Scientist: This site asks a binder to cover exposed methionine, leucine and isoleucine side chains on helices that also carry arginines and polar amides. How do we bury the greasy parts while leaving the polar ones satisfied? The target is a DksA C4-type domain-containing protein from Myxococcia, possibly just one domain of it, and we start from a 93-residue minibinder.

Target: MSDSSPYTDKANVARWRTRLMHKGMEVNGQLTALLARQNATMATLKLPNEMEPGETKEEKLRRYLNQIIAAQRRLGSEGFGKCATCGVQLPVLALDDAPWLEECGACFAQSHSNALPF

Starting binder: SEEEEKKEKVRRLEEALEKHKKKFEETGNLREMREKLVEALKEILGLEEEIDHLAEPFLPYVEVVEKEGDEEFAKEVAKNLTKFVKNIIKVVQ

Computed backbone of the complex, before any changes:
Amino acid sequence: MSDSSPYTDKANVARWRTRLMHKGMEVNGQLTALLARQNATMATLKLPNEMEPGETKEEKLRRYLNQIIAAQRRLGSEGFGKCATCGVQLPVLALDDAPWLEECGACFAQSHSNALPF
Amino acid sequence: SEEEEKKEKVRRLEEALEKHKKKFEETGNLREMREKLVEALKEILGLEEEIDHLAEPFLPYVEVVEKEGDEEFAKEVAKNLTKFVKNIIKVVQ
């Protein structure tokens, strides 16, 4: 039956919203710093093949920023806090720490990539 | 010189930031604050695609403020938008 859910609870949603915003700003700051280093590298050309690592890190940061935005858009709805792979609801405590999570621990371990700390 | 040009860009960005911060404090219009700051960043720095990508994450928060009328959250978003612009100004320096 209909009952209040911790995943739509107003205080929880507000807390997760603030944390998503702050993490988004942190990731945004890292992307901004990468763009500055790309510009500085161009200005001080040293001639070799070192351009690839910065491009890879940028792609990873953009992917994480997209995860944060997607979580914000789902926040307060039934889709928030569910594993994208298996559909299990993530624990509230895990979402308190990392509301941008898209996978449960089991599915994350299977897919392996550890681009953001948990 | 490049140093003088950089200082002028920083000055213009700081001026735009203060102008649109103050306007937000007077009107509560968060969407306008975001749009005007993005316009200023693009005009002064010329990094249009990069600025659009970096500023995009604020849109969901603007939408929440507009739909829910949460003035306290609007102030929090405006504070983070201010930090975003200040971070870009640091990069220009």

Colleague: All the structures and effects here are computed predictions about the interface, not measurements. The binder presents its third and fourth helices, with leucine, proline and aromatic side chains over the target's nonpolar patches and glutamates beside the target's Arg17 and Arg73. Each mutant is compared with the baseline, the best design so far.

Scientist: If the binder carries F73Y and F84V, does binding get stronger?

Colleague: No, it is predicted to weaken sharply. On the binder's fourth helix, Phe73 lies against the target's Arg17 and Met21, and Phe84 against its Met25 and Asn28. One mutation adds a hydroxyl and the other removes a ring. The mutant has no reliable docked position, and the blame cannot be divided.

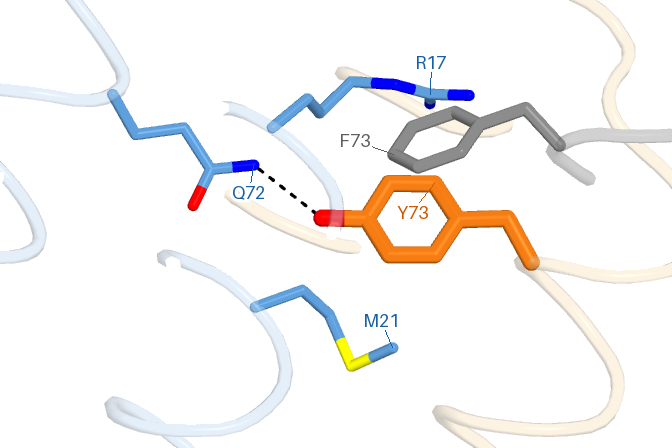
F73Y beside the target's Arg17, Met21 and Gln72, with the old side chain gray, the new one orange and target residues blue. The close-ups each come from a single predicted structure, whose polar contacts are dashed; only those that persist from model to model count as bonds in the text.

Scientist: With Y61V and V91A, does the binder become less sticky?

Colleague: No, it is predicted to be stickier, and this becomes the baseline. On the third helix, the binder's Tyr61 touches the target's Met21 and Gln72 and hydrogen-bonds to the Met21 backbone. Valine gives up that bond and settles against the target's Arg17 and Met21. Binder Ala91 only grazes the target's Thr32 and Ala36, where valine rested, while binder His53 gains a hydrogen bond to the target's Asn66. The tyrosine's bond seems dispensable, though neither mutation can take the credit alone.

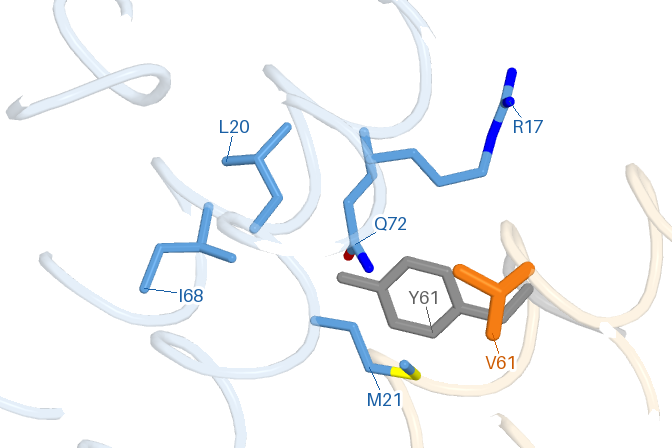
Y61V with the target's Arg17, Met21 and Gln72.

Scientist: Does the mutant with V61L and E76K lose or gain affinity?

Colleague: It gains predicted affinity, and both mutations carry forward. Binder Leu61 keeps valine's partners, the target's Arg17 and Met21. On the fourth helix, Lys76 hardly reaches the target's Met21, which glutamate touched, and binder Val77 loses that contact too. The longer leucine may fit more snugly, but the contacts do not explain the gain, and the charge reversal could contribute.

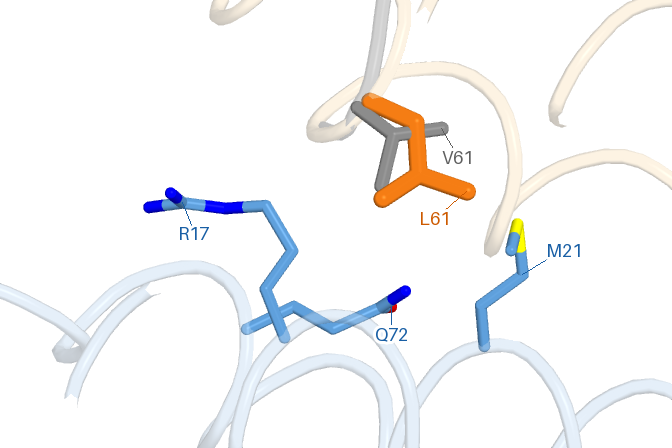
V61L with the target's Arg17, Met21 and Gln72.

Scientist: How do F58K and L61V look for binding?

Colleague: Very poor: predicted binding deteriorates greatly, with no dependable placement of the binder. Its Phe58, on the third helix, normally covers the target's Met25, and Leu61 meets the target's Arg17 and Met21. Valine at 61 is tolerated in an earlier baseline, so I suspect mainly the lysine, which puts a charge where a ring shelters methionine.

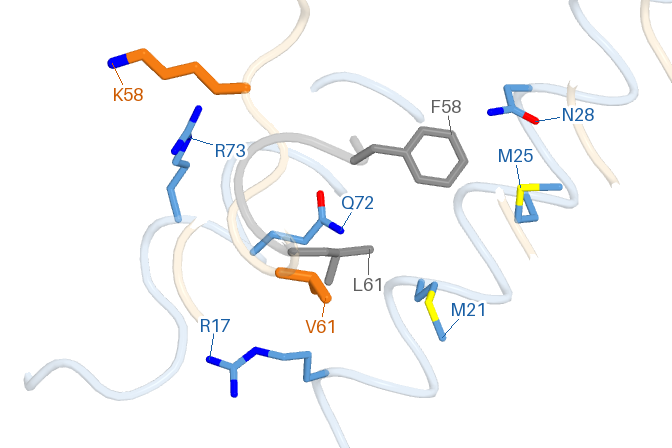
L61V and F58K laid onto the earlier design's pose, with the target's Arg17, Met21 and Met25.

Scientist: Does P60G make the binder stickier?

Colleague: No, far less sticky in the prediction. The binder's Pro60, in the third helix, rests against the target's Gln72 and Arg73, while glycine makes no lasting contact. This mutation stands alone, so the loss belongs to it. It probably costs both the ring's surface and its restraint on the backbone.

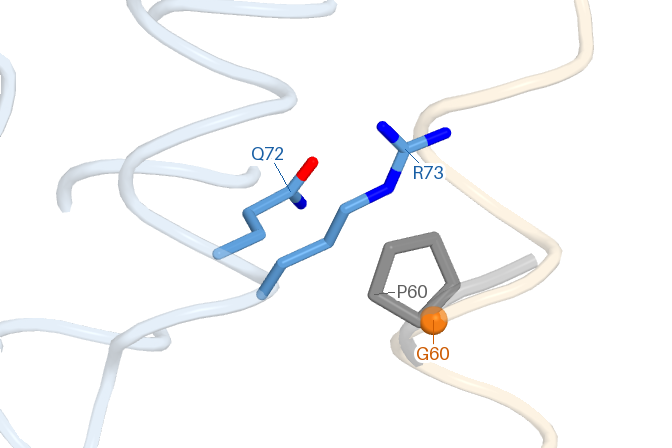
P60G with the target's Gln72 and Arg73.

Scientist: With L59F and V64L in the third helix, would binding strengthen?

Colleague: No, the predicted binding is much weaker. Binder Leu59 just brushes the target's Arg73, and phenylalanine finds no stable partner. Binder Leu64 touches the target's Arg17 as valine does, but the bond from binder His53 to target Asn66 disappears. The extra bulk may shift the helix without adding useful contact.

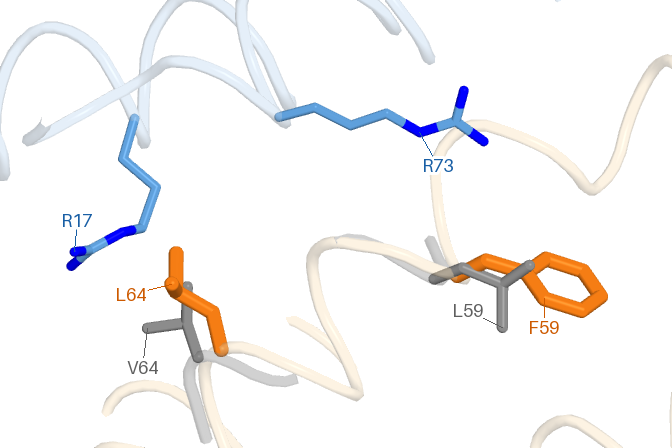
V64L and L59F with the target's Arg17 and Arg73.

Scientist: Do L54A and E63S leave the binder less sticky?

Colleague: Yes, far less by prediction, and no trustworthy complex emerges. The binder's Leu54, on the third helix, nestles against the target's Asn28 and Leu31, with a backbone hydrogen bond to Asn28. Further along, binder Glu63 forms a salt bridge with the target's Arg73. The mutant strips away nonpolar bulk and a complementary charge together, and either could matter.

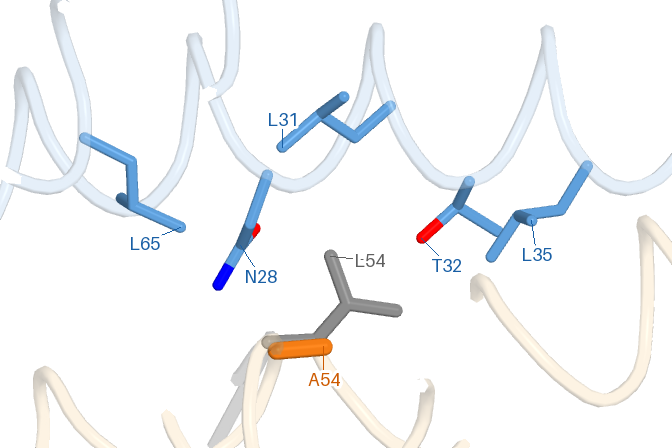
L54A laid onto the earlier design's pose, with the target's Asn28, Leu31, Thr32 and Leu35.

Scientist: Is affinity lost or gained with H53Q and L54I?

Colleague: The prediction is a large loss. The binder's His53 lies against the target's Arg62 and Leu65 and bonds to its Asn66, whereas glutamine offers only a hydrogen bond to Arg62. Binder Ile54 retains the target's Leu31 and the backbone bond to Asn28, but no longer nestles against Asn28. Binder Pro57 also loses a backbone hydrogen bond to the target's Gln72. Even these conservative swaps seem to loosen the fit.

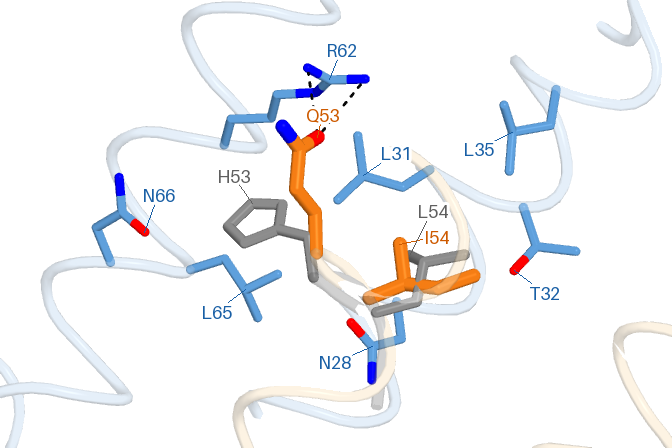
L54I and H53Q with the target's Asn28, Leu31, Arg62, Leu65 and Asn66.

Scientist: What is the outlook for H53K with P60Y?

Colleague: Poor, with a steep fall in computed binding. Binder Lys53 trades histidine's contacts for a positive charge beside the target's Arg62, which probably repels it. Binder Tyr60 keeps proline's partners, the target's Gln72 and Arg73, and adds a hydrogen bond to the Gln72 backbone. However, binder Pro57 loses its own bond to that glutamine, and binder Leu61 leaves the target's Arg17. The new bond evidently does not compensate.

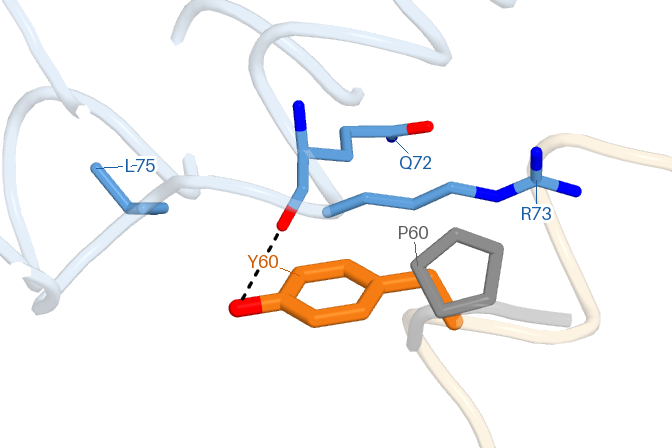
P60Y with the target's Gln72, Arg73 and Leu75.

Scientist: Do F73A and F84Y make it stickier?

Colleague: No, it is modelled as much less sticky, without a convincing bound arrangement. In the baseline, binder Phe73 touches the target's Arg17 and binder Phe84 its Met25. Alanine removes one ring and tyrosine makes the other more polar. Changing this pair again goes badly, perhaps partly by disturbing how the fourth helix sits in the binder.

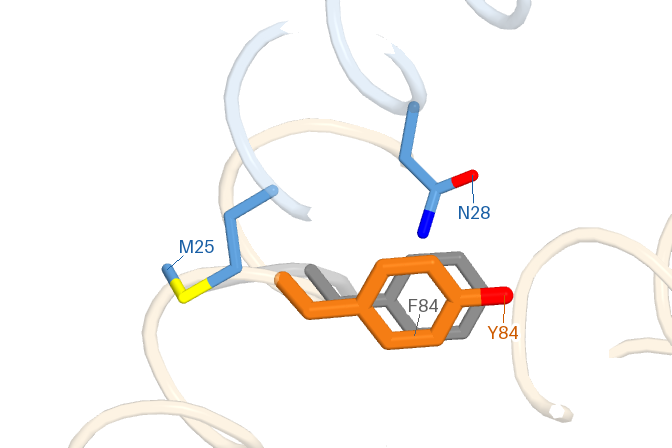
F84Y with the target's Met25 and Asn28.

Scientist: If the binder carries just H53E, does it bind more strongly?

Colleague: No, it is expected to bind more weakly. Binder Glu53 lies against the target's Arg62 and forms a salt bridge with it, but gives up histidine's contact with the target's Leu65 and bond to its Asn66. I infer that histidine's combination of a flat ring and hydrogen bonding is worth more here than an opposite charge.

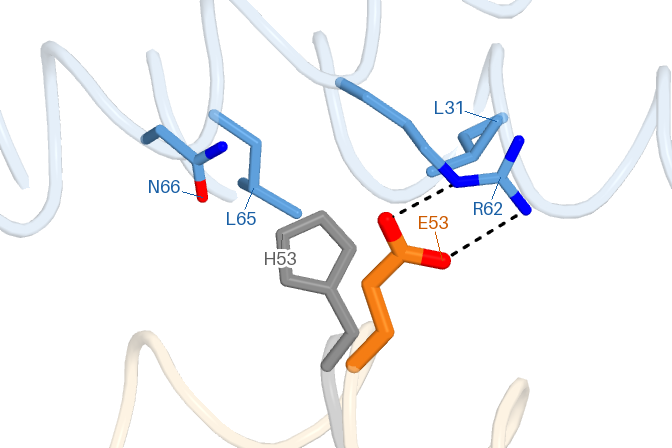
H53E with the target's Arg62, Leu65 and Asn66.

Scientist: Is the mutant with L59E and V64E less sticky?

Colleague: Yes, its predicted stickiness drops. Binder Glu59, like leucine, only skims the target's Arg73. Binder Glu64 keeps valine's contact with the target's Arg17 and adds a salt bridge. The contacts alone do not account for the decline, though exposed salt bridges often return little, because both partners must shed water.

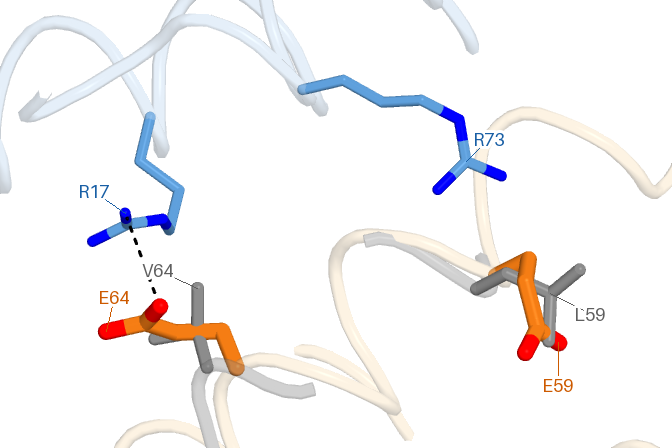
V64E and L59E with the target's Arg17 and Arg73.

Scientist: Do L54V and F84L lose or gain affinity?

Colleague: They lose a great deal of predicted affinity. Binder Val54 still touches the target's Leu31 but lacks both leucine's contact with Asn28 and the backbone bond to it. Binder Leu84 has no consistent partner, where phenylalanine reaches the target's Met25. Both stay hydrophobic, which suggests that reach and shape matter too.

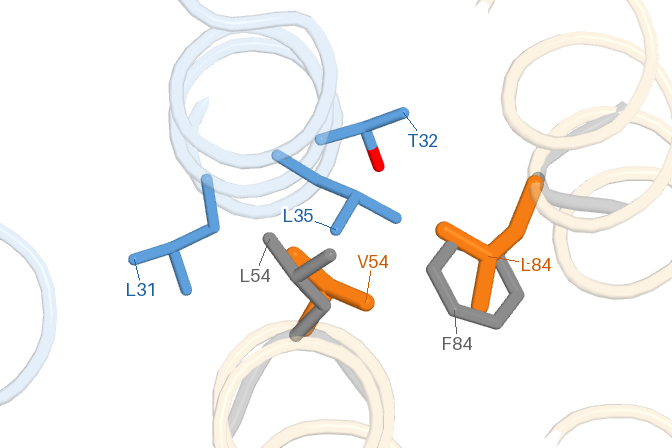
L54V and F84L, with the old binder laid onto the new pose, beside the target's Leu31, Thr32 and Leu35.

Scientist: How does P57M look?

Colleague: Promising: predicted binding improves, and this is the new baseline. The binder's Pro57, in the third helix, touches the target's Leu65 and Ile69 and makes a backbone bond to its Gln72. Methionine keeps all that and extends to the target's Met21, Gly24, Met25 and Asn28, although binder Phe84 loses Met25. The flexible, nonpolar chain probably fills space between the target's helices, where Gly24 leaves room by having no side chain.

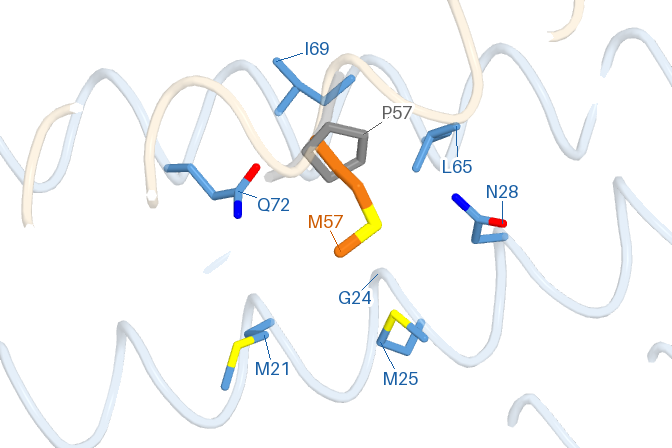
P57M with the target's Met21, Gly24, Met25, Asn28, Leu65, Ile69 and Gln72.

Scientist: Do L54M and N80M add stickiness?

Colleague: No, the mutant is predicted to be about equally sticky, so the baseline stays. Binder Met54 keeps leucine's interactions and also reaches the target's Thr32 and Leu35. On the fourth helix, Met80 meets the target's Met21 and Met25, as asparagine does. Binder His53 gains a bond to the target's Arg62, and binder Phe73 and Lys76 meet its Met21. But binder Met57 loses the target's Asn28 and Leu65, so gains and losses may cancel.

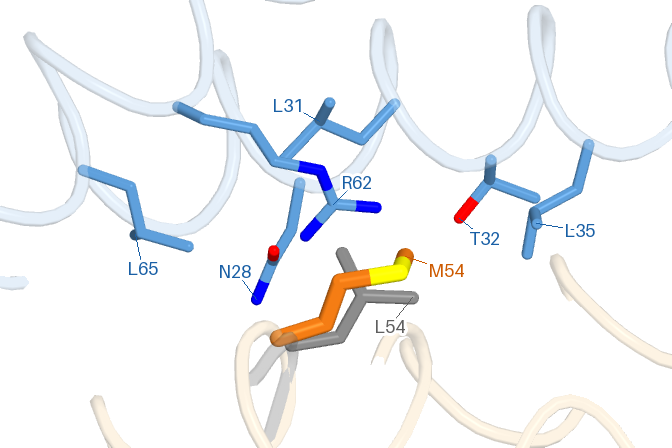
L54M with the target's Asn28, Leu31, Thr32 and Leu35.

Scientist: Would binding get stronger with E56D and K90L?

Colleague: No, computed binding stays about the same, and neither is kept. The binder's Glu56, on the third helix, leans on the target's Ile69, which the shorter aspartate scarcely reaches. Position 90, on the fourth helix, has no persistent target contact as lysine or leucine. Both seem peripheral.

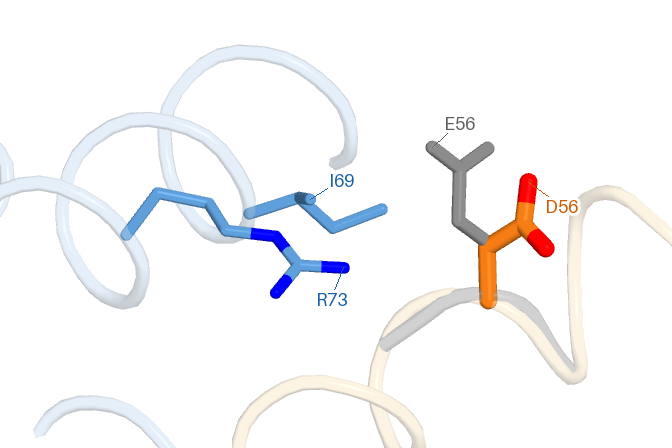
E56D with the target's Ile69 and Arg73.

Scientist: Do L54F and F73K make the binder less sticky?

Colleague: No, about equally sticky in the prediction, so the baseline holds. Binder Phe54 keeps the target's Leu31 and the backbone bond to Asn28, though it and binder Met57 stop resting against Asn28. Binder Lys73 puts a positive charge near the target's Arg17, where the ring lay. Possibly in compensation, binder Leu47 meets the target's Leu35, while binder Glu49 forms a salt bridge and His53 a hydrogen bond with the target's Arg62. A ring at binder position 73 is apparently not essential in this setting.

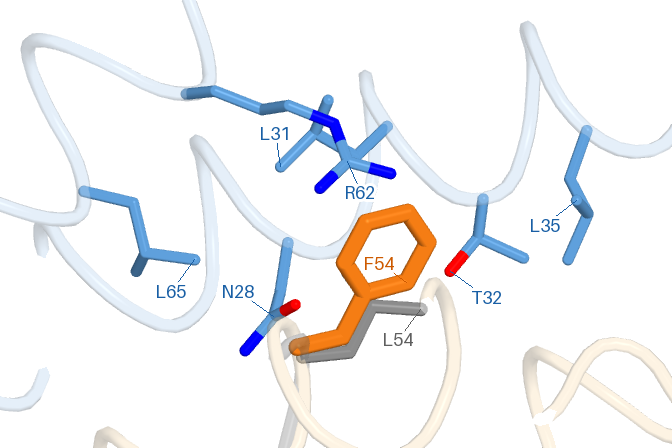
L54F with the target's Asn28, Leu31, Thr32 and Leu35.

Scientist: Which design comes out best overall?

Colleague: The one carrying P57M, Y61L, E76K and V91A relative to the start. Its predicted binding is far better, and its interface is modelled with confidence.

Final binder: SEEEEKKEKVRRLEEALEKHKKKFEETGNLREMREKLVEALKEILGLEEEIDHLAEMFLPLVEVVEKEGDEEFAKKVAKNLTKFVKNIIKAVQ

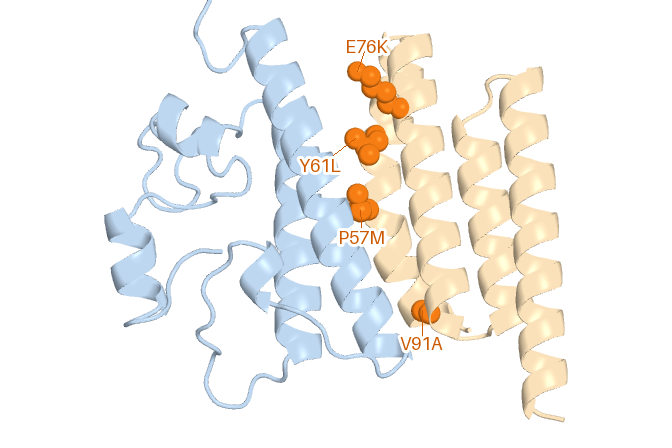
The whole final complex, with the target pale blue, the binder pale orange and side chains that differ from the start as orange spheres.

Scientist: So what does this target want from a binder?

Colleague: The predictions favor a largely nonpolar face on the binder's third helix. Methionine at 57 spans the target's helices, Leu61 meets the target's Arg17 and Met21, and Phe58 covers its Met25. Position 54 appears to need a sizeable hydrophobic side chain against the target's Leu31. Mutants with methionine or phenylalanine there match leucine, while those with alanine or the beta-branched valine and isoleucine fare badly, always alongside another mutation.

Around that core, they favor binder His53 by the target's Arg62, Leu65 and Asn66, and binder Pro60 against its Gln72 and Arg73. Binder Glu63, Val64 and Phe84 are prudent to keep, although none is changed alone. The predictions argue against glycine at binder position 60, probably against lysine at 53 or 58, and against giving up a close fit merely to gain a salt bridge.